Designing a minibinder for a RatA family toxin

How does a small helical protein cover a surface where oily and aromatic side chains lie beside charged ones? Burying nonpolar surface favors association, but the shapes must fit, and polar groups that lose water need new partners. That is the problem posed by this target, a type II toxin-antitoxin system RatA family toxin from Rhodospirillales.

Target sequence: MTTHRETRFVLVPTEHLFDLVNDVERYPSYLSLWRSAHVYEREESGYYTDQEIGLGPIRESFRTHTIFERPSSIDVTSIDPLFKRFHIRWDFTTVRSGTRVVIALTWAVHSRLLQHAIDAALPMTTKRMVVAFEEEARRLRPRSVGSQASPAEKS

Starting binder, with 66 residues in three helices: DDDDDERSFRRFIRVLERILEEARRRGNKRLAAALEEIIDYLRRRSVGELDAFDLIVLVIIIAKRA

Computed backbone of the complex, before any changes:
């Protein structure tokens, strides 16, 4: 079983970043291989999802369960039988004007050879998951209000 | 850093190619067809063009057919 942990500092308010990660129904709007996401059995500190993903004509679905404490932590698991274990832990800590994000990804499957592929990609995958939400946060920023940033920042 | 990402990406593809060879040898046509689509998708893109979640999606597709 393989777990990888990454830490990144992002210049996004903690509550904003937390809410982006926790808004699974918006994932299809900016994650290219996500087709749909439906949140159900929503309670004060948790919910379930049905998510559809795809590539070209290929469609697949999977289910997750989320437990969270706003704005500091999110735990995502899946009991889908394709996984031996799937767990994402997010920790958010406010640091000055930004957020320290710690993500821990545990990702185990039954196929040994596929597990080797997962292990090869796990550090890159974990690192880039934080970047994806950081980029979306910047895209959604009110135009011009943050314009003291360089011209290379999202318009 | 970018060299590490490029190495990880190439290794990921190489392992998928091994899984494809095994799927063909075992007659798992559904898995082999999906892997052909996935490997073509990855080969058409640089590391920088991948969404961070693309690899999770692709692994789920493979695992459901393995």
């Amino acid at each position: 079983m393989t777990t990888h942990r990454e830490t990144r500092f992002v210049l996004v308010p903690t509550e904003h970043l937390f809410d982006l990660v926790n808004d699974v129904e918006r994932y299809p709007s900016y994650l290219s291989l996500w087709r749909s996401a439906h949140v159900y059995e929503r309670e004060e500190s948790g919910y379930y999802t049905d998510q559809e993903i795809g590539l070209g004509p290929i469609r697949e679905s999977f289910r997750t369960h989320t437990i969270f404490e706003r704005p500091s932590s999110i735990d995502v698991t899946s009991i889908d039988p394709l996984f031996k274990r799937f767990h994402i832990r997010w920790d958010f800590t406010t640091v000055r004007s930004g957020t320290r994000v710690v993500i821990a990804l545990t990702w185990a499957v039954h196929s040994r050879l596929l597990q080797h592929a997962i292990d090869a990609a796990l550090p890159m995958t974990t690192k880039r998951m934080v970047v994806a939400f950081e980029e979306e946060a910047r895209r959604l920023r009110p135009r011009s209000v943050g314009s003291q940033a360089s011209p290379a920042e999202k318009s | 850093d970018d060299d590490d990402d490029e190495r990880s990406f190439r290794r990921f593809i190489r392992v998928l190619e091994r899984i494809l060879e095994e799927a063909r040898r075992r007659g798992n046509k559904r898995l082999a067809a999906a892997l052909e689509e996935i490997i073509d998708y990855l080969r058409r893109r640089s590391v920088g063009e991948l969404d961070a979640f693309d690899l999770i999606v692709l692994v789920i597709i493979i695992a459901k057919r393995a």

All structures and binding outcomes here are computed estimates, and none has been measured. Each trial makes one or more swaps in the template, the best binder so far, and is compared with it.

Trial 1. What happens with I19M, L50E, I56F and R65K together? In the binder, I19 touches target L113 and L114, L50 makes a backbone hydrogen bond to target R128, I56 meets target W107, T125 and M129, and R65 pairs with target E60.

Prediction: The set is harmless, and the template stays. M19 and K65 keep their partners, E50 loses steady contact, and F56 sits among target W34, F62, F86, W107 and M129. Gains and losses may cancel.

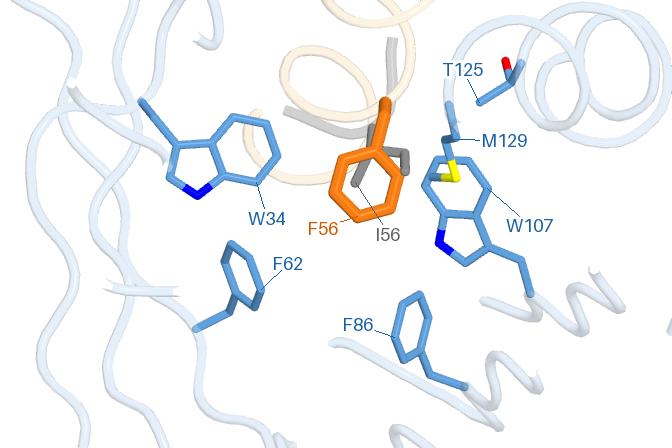
I56F with target W34, F62, F86, W107, T125 and M129, showing the old side chain in gray, the new in orange and target residues in blue. Only one of the repeated predictions is pictured each time, with dashes for its possible hydrogen bonds; the text counts only contacts that most of the models share.

Trial 2. What does G48S do? This loop glycine only grazes target R128.

Prediction: The swap is helpful and enters the template. Serine also just grazes R128, but binder D51 gains a hydrogen bond to target S32. Being less flexible than glycine, serine may steady the loop.

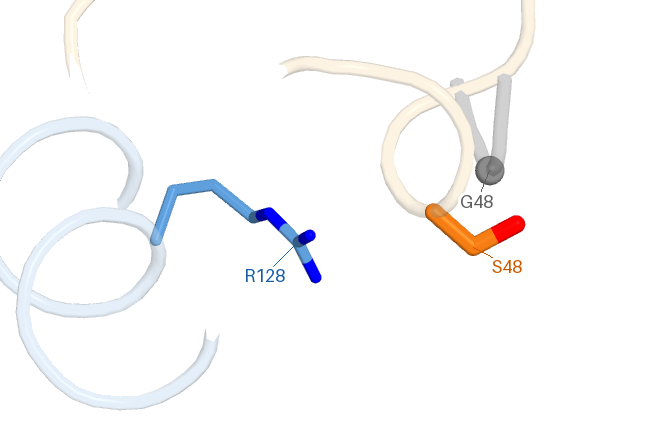
G48S beside target R128.

Trial 3. How does R11M fare in the first helix, where arginine brushes target A120?

Prediction: It is harmless, and the template keeps arginine. Methionine rests more fully against A120, but alanine may offer too little surface for that to matter.

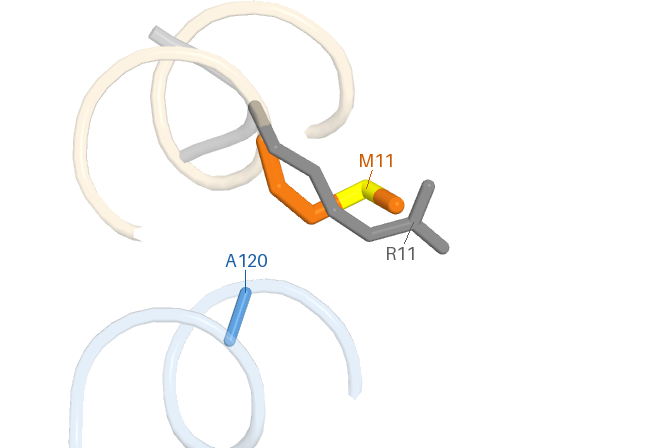
R11M beside target A120.

Trial 4. What follows from L55R in the third helix? The leucine lightly touches target W107, A121, M124 and T125.

Prediction: The design is less likely to bind, by the model, so leucine stays. Arginine makes the same light contacts, while binder F9 loses target M124 and binder I56 loses target F86. A charge is probably costly in these largely nonpolar surroundings.

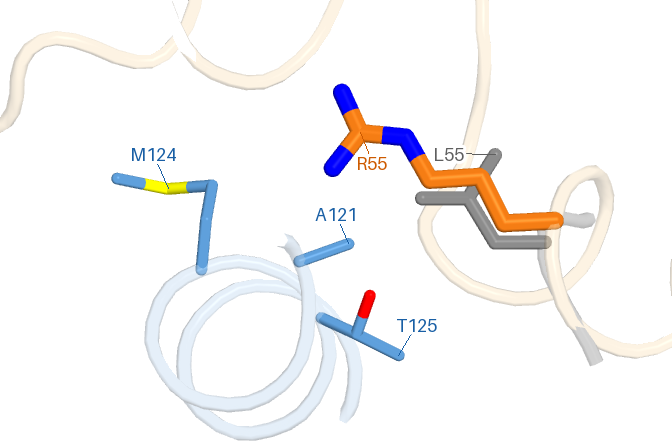
L55R near target A121, M124 and T125.

Trial 5. What about I19T? This first-helix isoleucine lies against target L113 and L114.

Prediction: The swap is harmful and is dropped. Threonine reaches only L113, binder V59 also loses target L114, and binder K64 loses its salt bridge to target D80. The leucine pair seems to need a larger nonpolar partner, consistent with methionine reaching both earlier.

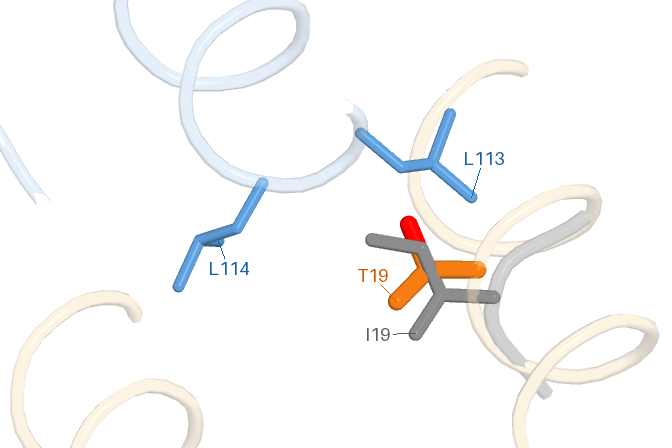
I19T with target L113 and L114.

Trial 6. How does I60V turn out? The isoleucine, on the third helix, sits against target I53, F62 and F83.

Prediction: It is helpful and is carried forward. Valine keeps those partners and adds target L82. Binder A52 gains target T125 and binder K64 pairs with target E60, although binder L50 and D51 lose hydrogen bonds. A smaller nonpolar side chain may let the helix settle more snugly.

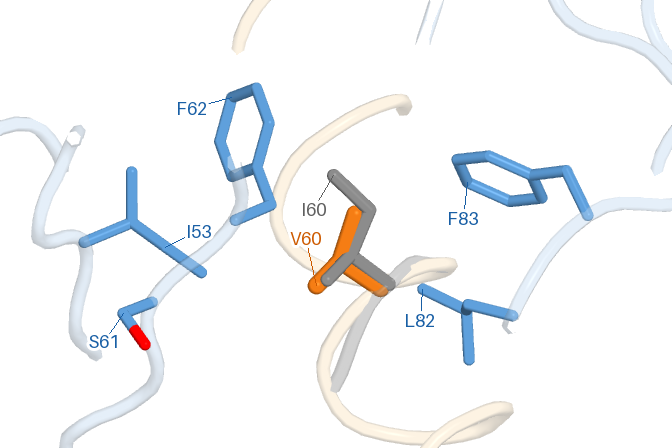
I60V among target I53, S61, F62, L82 and F83.

Trial 7. What does L55F do, given the leucine's glancing contact with target W107, A121, M124 and T125?

Prediction: Binding is more likely, by the model, and F55 joins the template. The ring presses on target M124, though binder L58 loses target L33. Set beside the arginine result, this suggests that the position rewards nonpolar bulk.

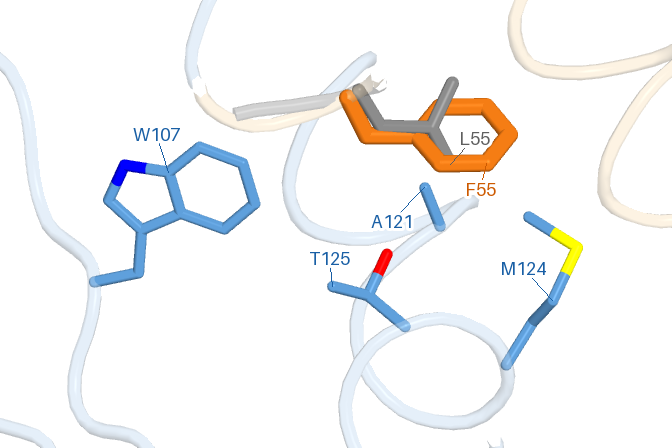
L55F with target W107, A121, M124 and T125.

Trial 8. What comes of R18K, F55Q, A63Y and R65H? In the binder, R18 skims target L113, F55 rests on target M124, A63 grazes target L82 and L114, and R65 forms a salt bridge with target E60.

Prediction: The combination is very harmful and is discarded. K18 has no stable contact, Q55 touches target A121 and hydrogen-bonds to target T125, and Y63 leans on both nearby leucines. H65 touches E60 without a salt bridge, and binder D5 loses its own to target R128. Polarity at 55 or crowding at 63 could contribute, but neither is tested alone.

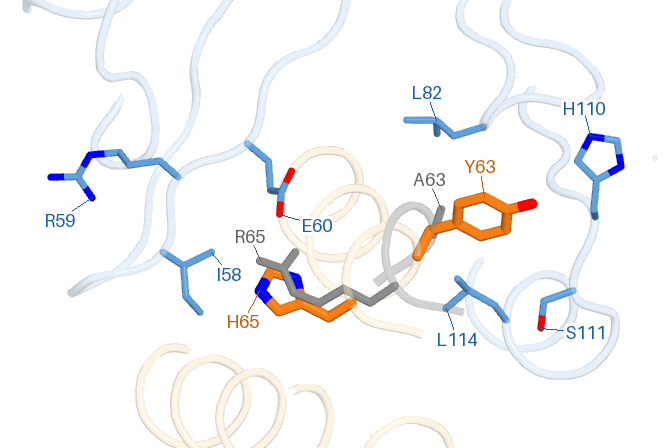
A63Y and R65H with nearby target residues, including E60, L82 and L114.

Trial 9. How do S8G, E37K, F53N and F55M fare together? Binder S8 and F55 touch target M124, E37 on the second helix meets target I58, and F53 on the third lies against target L31, W34, M129 and F133.

Prediction: The set is helpful, and all four enter the template. G8 brushes target A120 and A121, K37 adds target P57, and M55 spans target M124 and T125. N53 keeps target W34 and hydrogen-bonds to the backbone of target M129. That bond may offset the lost aromatic packing, though no single swap can take the credit.

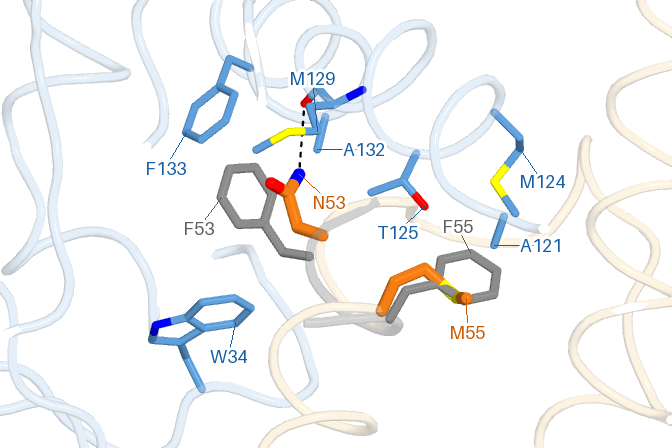
F53N and F55M with nearby target residues, including W34, M124, T125 and M129.

Trial 10. What happens with D1Y, V15I, D51K and V60R? Binder D1 grazes target K127, and binder D51 grazes target L31 and A132. Binder V15 contacts target L113 and A117, while binder V60 nestles among target I53, F62, L82 and F83.

Prediction: The set is harmful, and the template stands. Y1 has no steady partner, I15 adds target H116, and K51 hydrogen-bonds to the backbone of target Y30. R60 keeps the same oily neighbors, so burying its charge is a plausible cause, although binder D2, D5 and V47 also lose contacts with target R128.

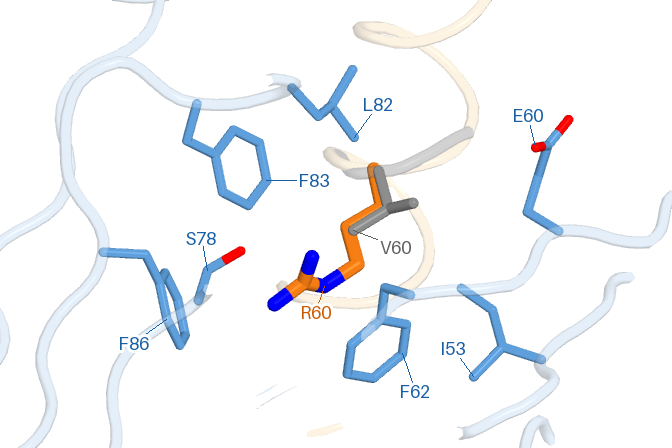
V60R with nearby target residues, including I53, F62, L82 and F83.

Trial 11. What does D54P do? This aspartate, early in the third helix, lies against target L33.

Prediction: The design is far less likely to bind, by the model, and is set aside. Proline still touches L33, but distant binder residues D2, D5 and V15 lose contacts. Its rigid ring and missing backbone NH may distort the helix and shift the binder.

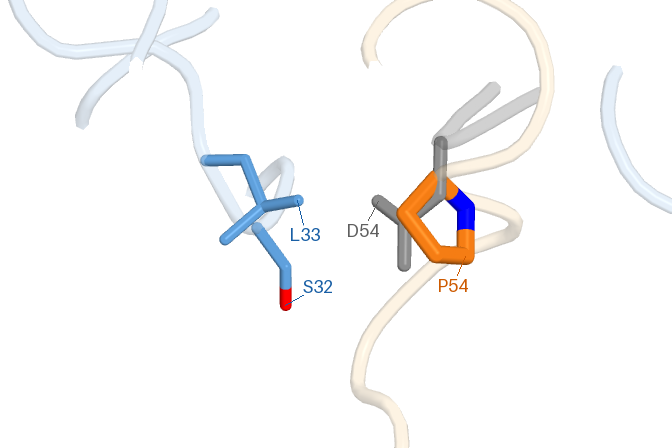
D54P beside target S32 and L33.

Trial 12. And D54T, replacing the same aspartate on target L33?

Prediction: This swap is harmless, and the template is unchanged. Threonine touches target S32 as well as L33. The negative charge appears dispensable, which points to backbone geometry as the trouble with proline.

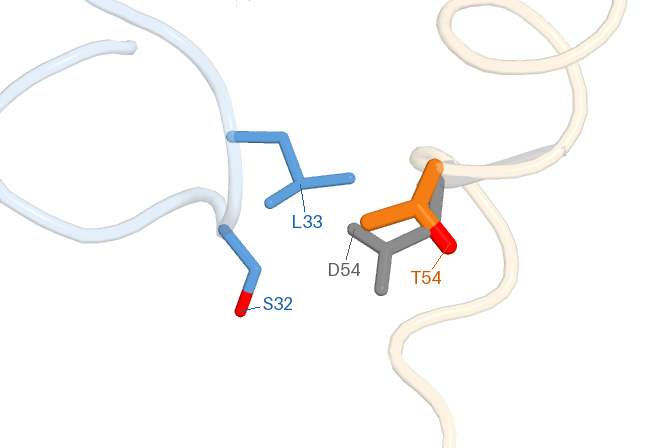
D54T beside target S32 and L33.

Trial 13. What follows from R65Q near the binder's end, where arginine lies along target E60 and forms a salt bridge?

Prediction: Binding is about as likely, by the model, and R65 stays. Glutamine hydrogen-bonds to E60, so a neutral polar partner seems sufficient.

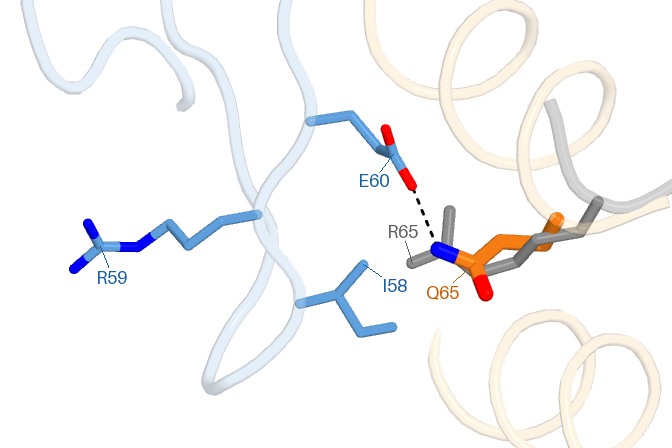
R65Q with target I58, R59 and E60.

Trial 14. How do D2E, N53A, I61L and I62V turn out? Binder D2 pairs with target R128, and binder N53 touches target W34 and bonds to the target M129 backbone. Binder I61 meets target G54 and I58, and binder I62 meets target L114.

Prediction: Together they are very harmful, and none is kept. E2 loses the salt bridge, A53 loses the hydrogen bond, and binder D5 loses contacts with target K127 and R128. L61 adds target R59 and E60, while V62 keeps its partner. The lost polar links may be responsible, but the swaps cannot be separated.

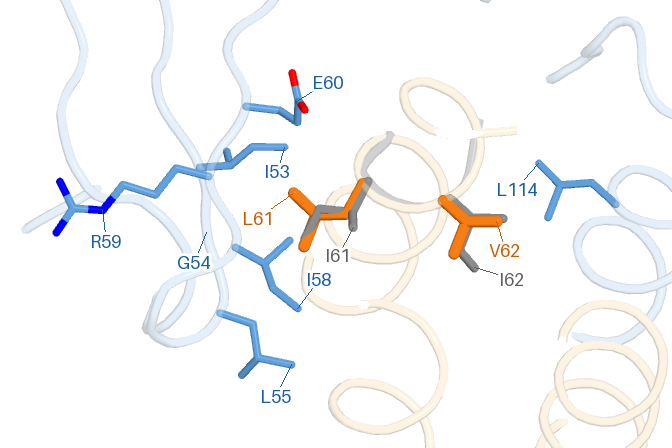
I61L and I62V with nearby target residues, including G54, I58, R59, E60 and L114.

Trial 15. What does K37T do, where lysine rests on target P57 and I58?

Prediction: It is harmless, and the template retains lysine. Threonine touches target L55 and I58. Glutamate, lysine and threonine all reach I58, suggesting a tolerant position.

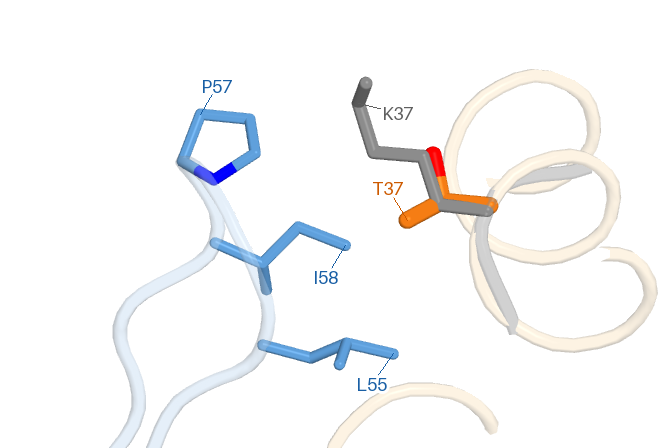
K37T with target L55, P57 and I58.

Trial 16. What about G8L in the first helix? The glycine just brushes target A120 and A121.

Prediction: The swap is harmful, so glycine stays. Leucine reaches target P123, while binder V57, V59 and K64 lose contacts with target G54, F83 and S61, respectively. Bulk here may tilt the binder and loosen its third helix.

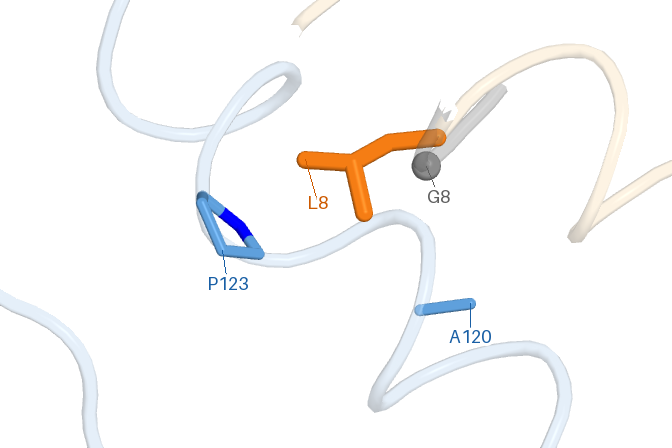
G8L near target A120 and P123.

The best design is the template from trial 9, carrying S8G, E37K, G48S, F53N, L55M and I60V. By the model, it is far more likely to bind than the start, and its interface is predicted with confidence.

Final sequence: DDDDDERGFRRFIRVLERILEEARRRGNKRLAAALEKIIDYLRRRSVSELDANDMIVLVVIIAKRA

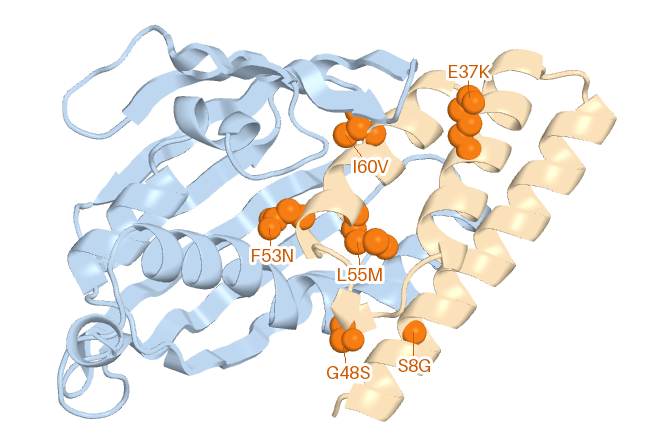
The whole final complex, with the target in pale blue, the binder in pale orange and side chains that differ from the start as orange spheres.

The predictions favor a largely nonpolar third helix, with binder I56, V57, V59 and V60 covering target L33, W34, I53, F62, F83, F86 and W107. Valine is preferred to isoleucine at binder position 60. Position 55 suits a sizable nonpolar side chain against target M124, and position 19 needs one that reaches both target L113 and L114. Serine is favored over glycine at loop position 48.

Around this core, the best model has binder N53 bonding to the target M129 backbone, binder D2 and D5 pairing with the basic patch of target K127 and R128, and binder K64 pairing with target E60, though none of these is tested alone. Binder positions 11, 37, 54 and 65 can each give up their charge. The predictions argue against proline at 54, arginine at 55, threonine at 19 and a bulky leucine at 8, and, less certainly, against a buried charge at 60.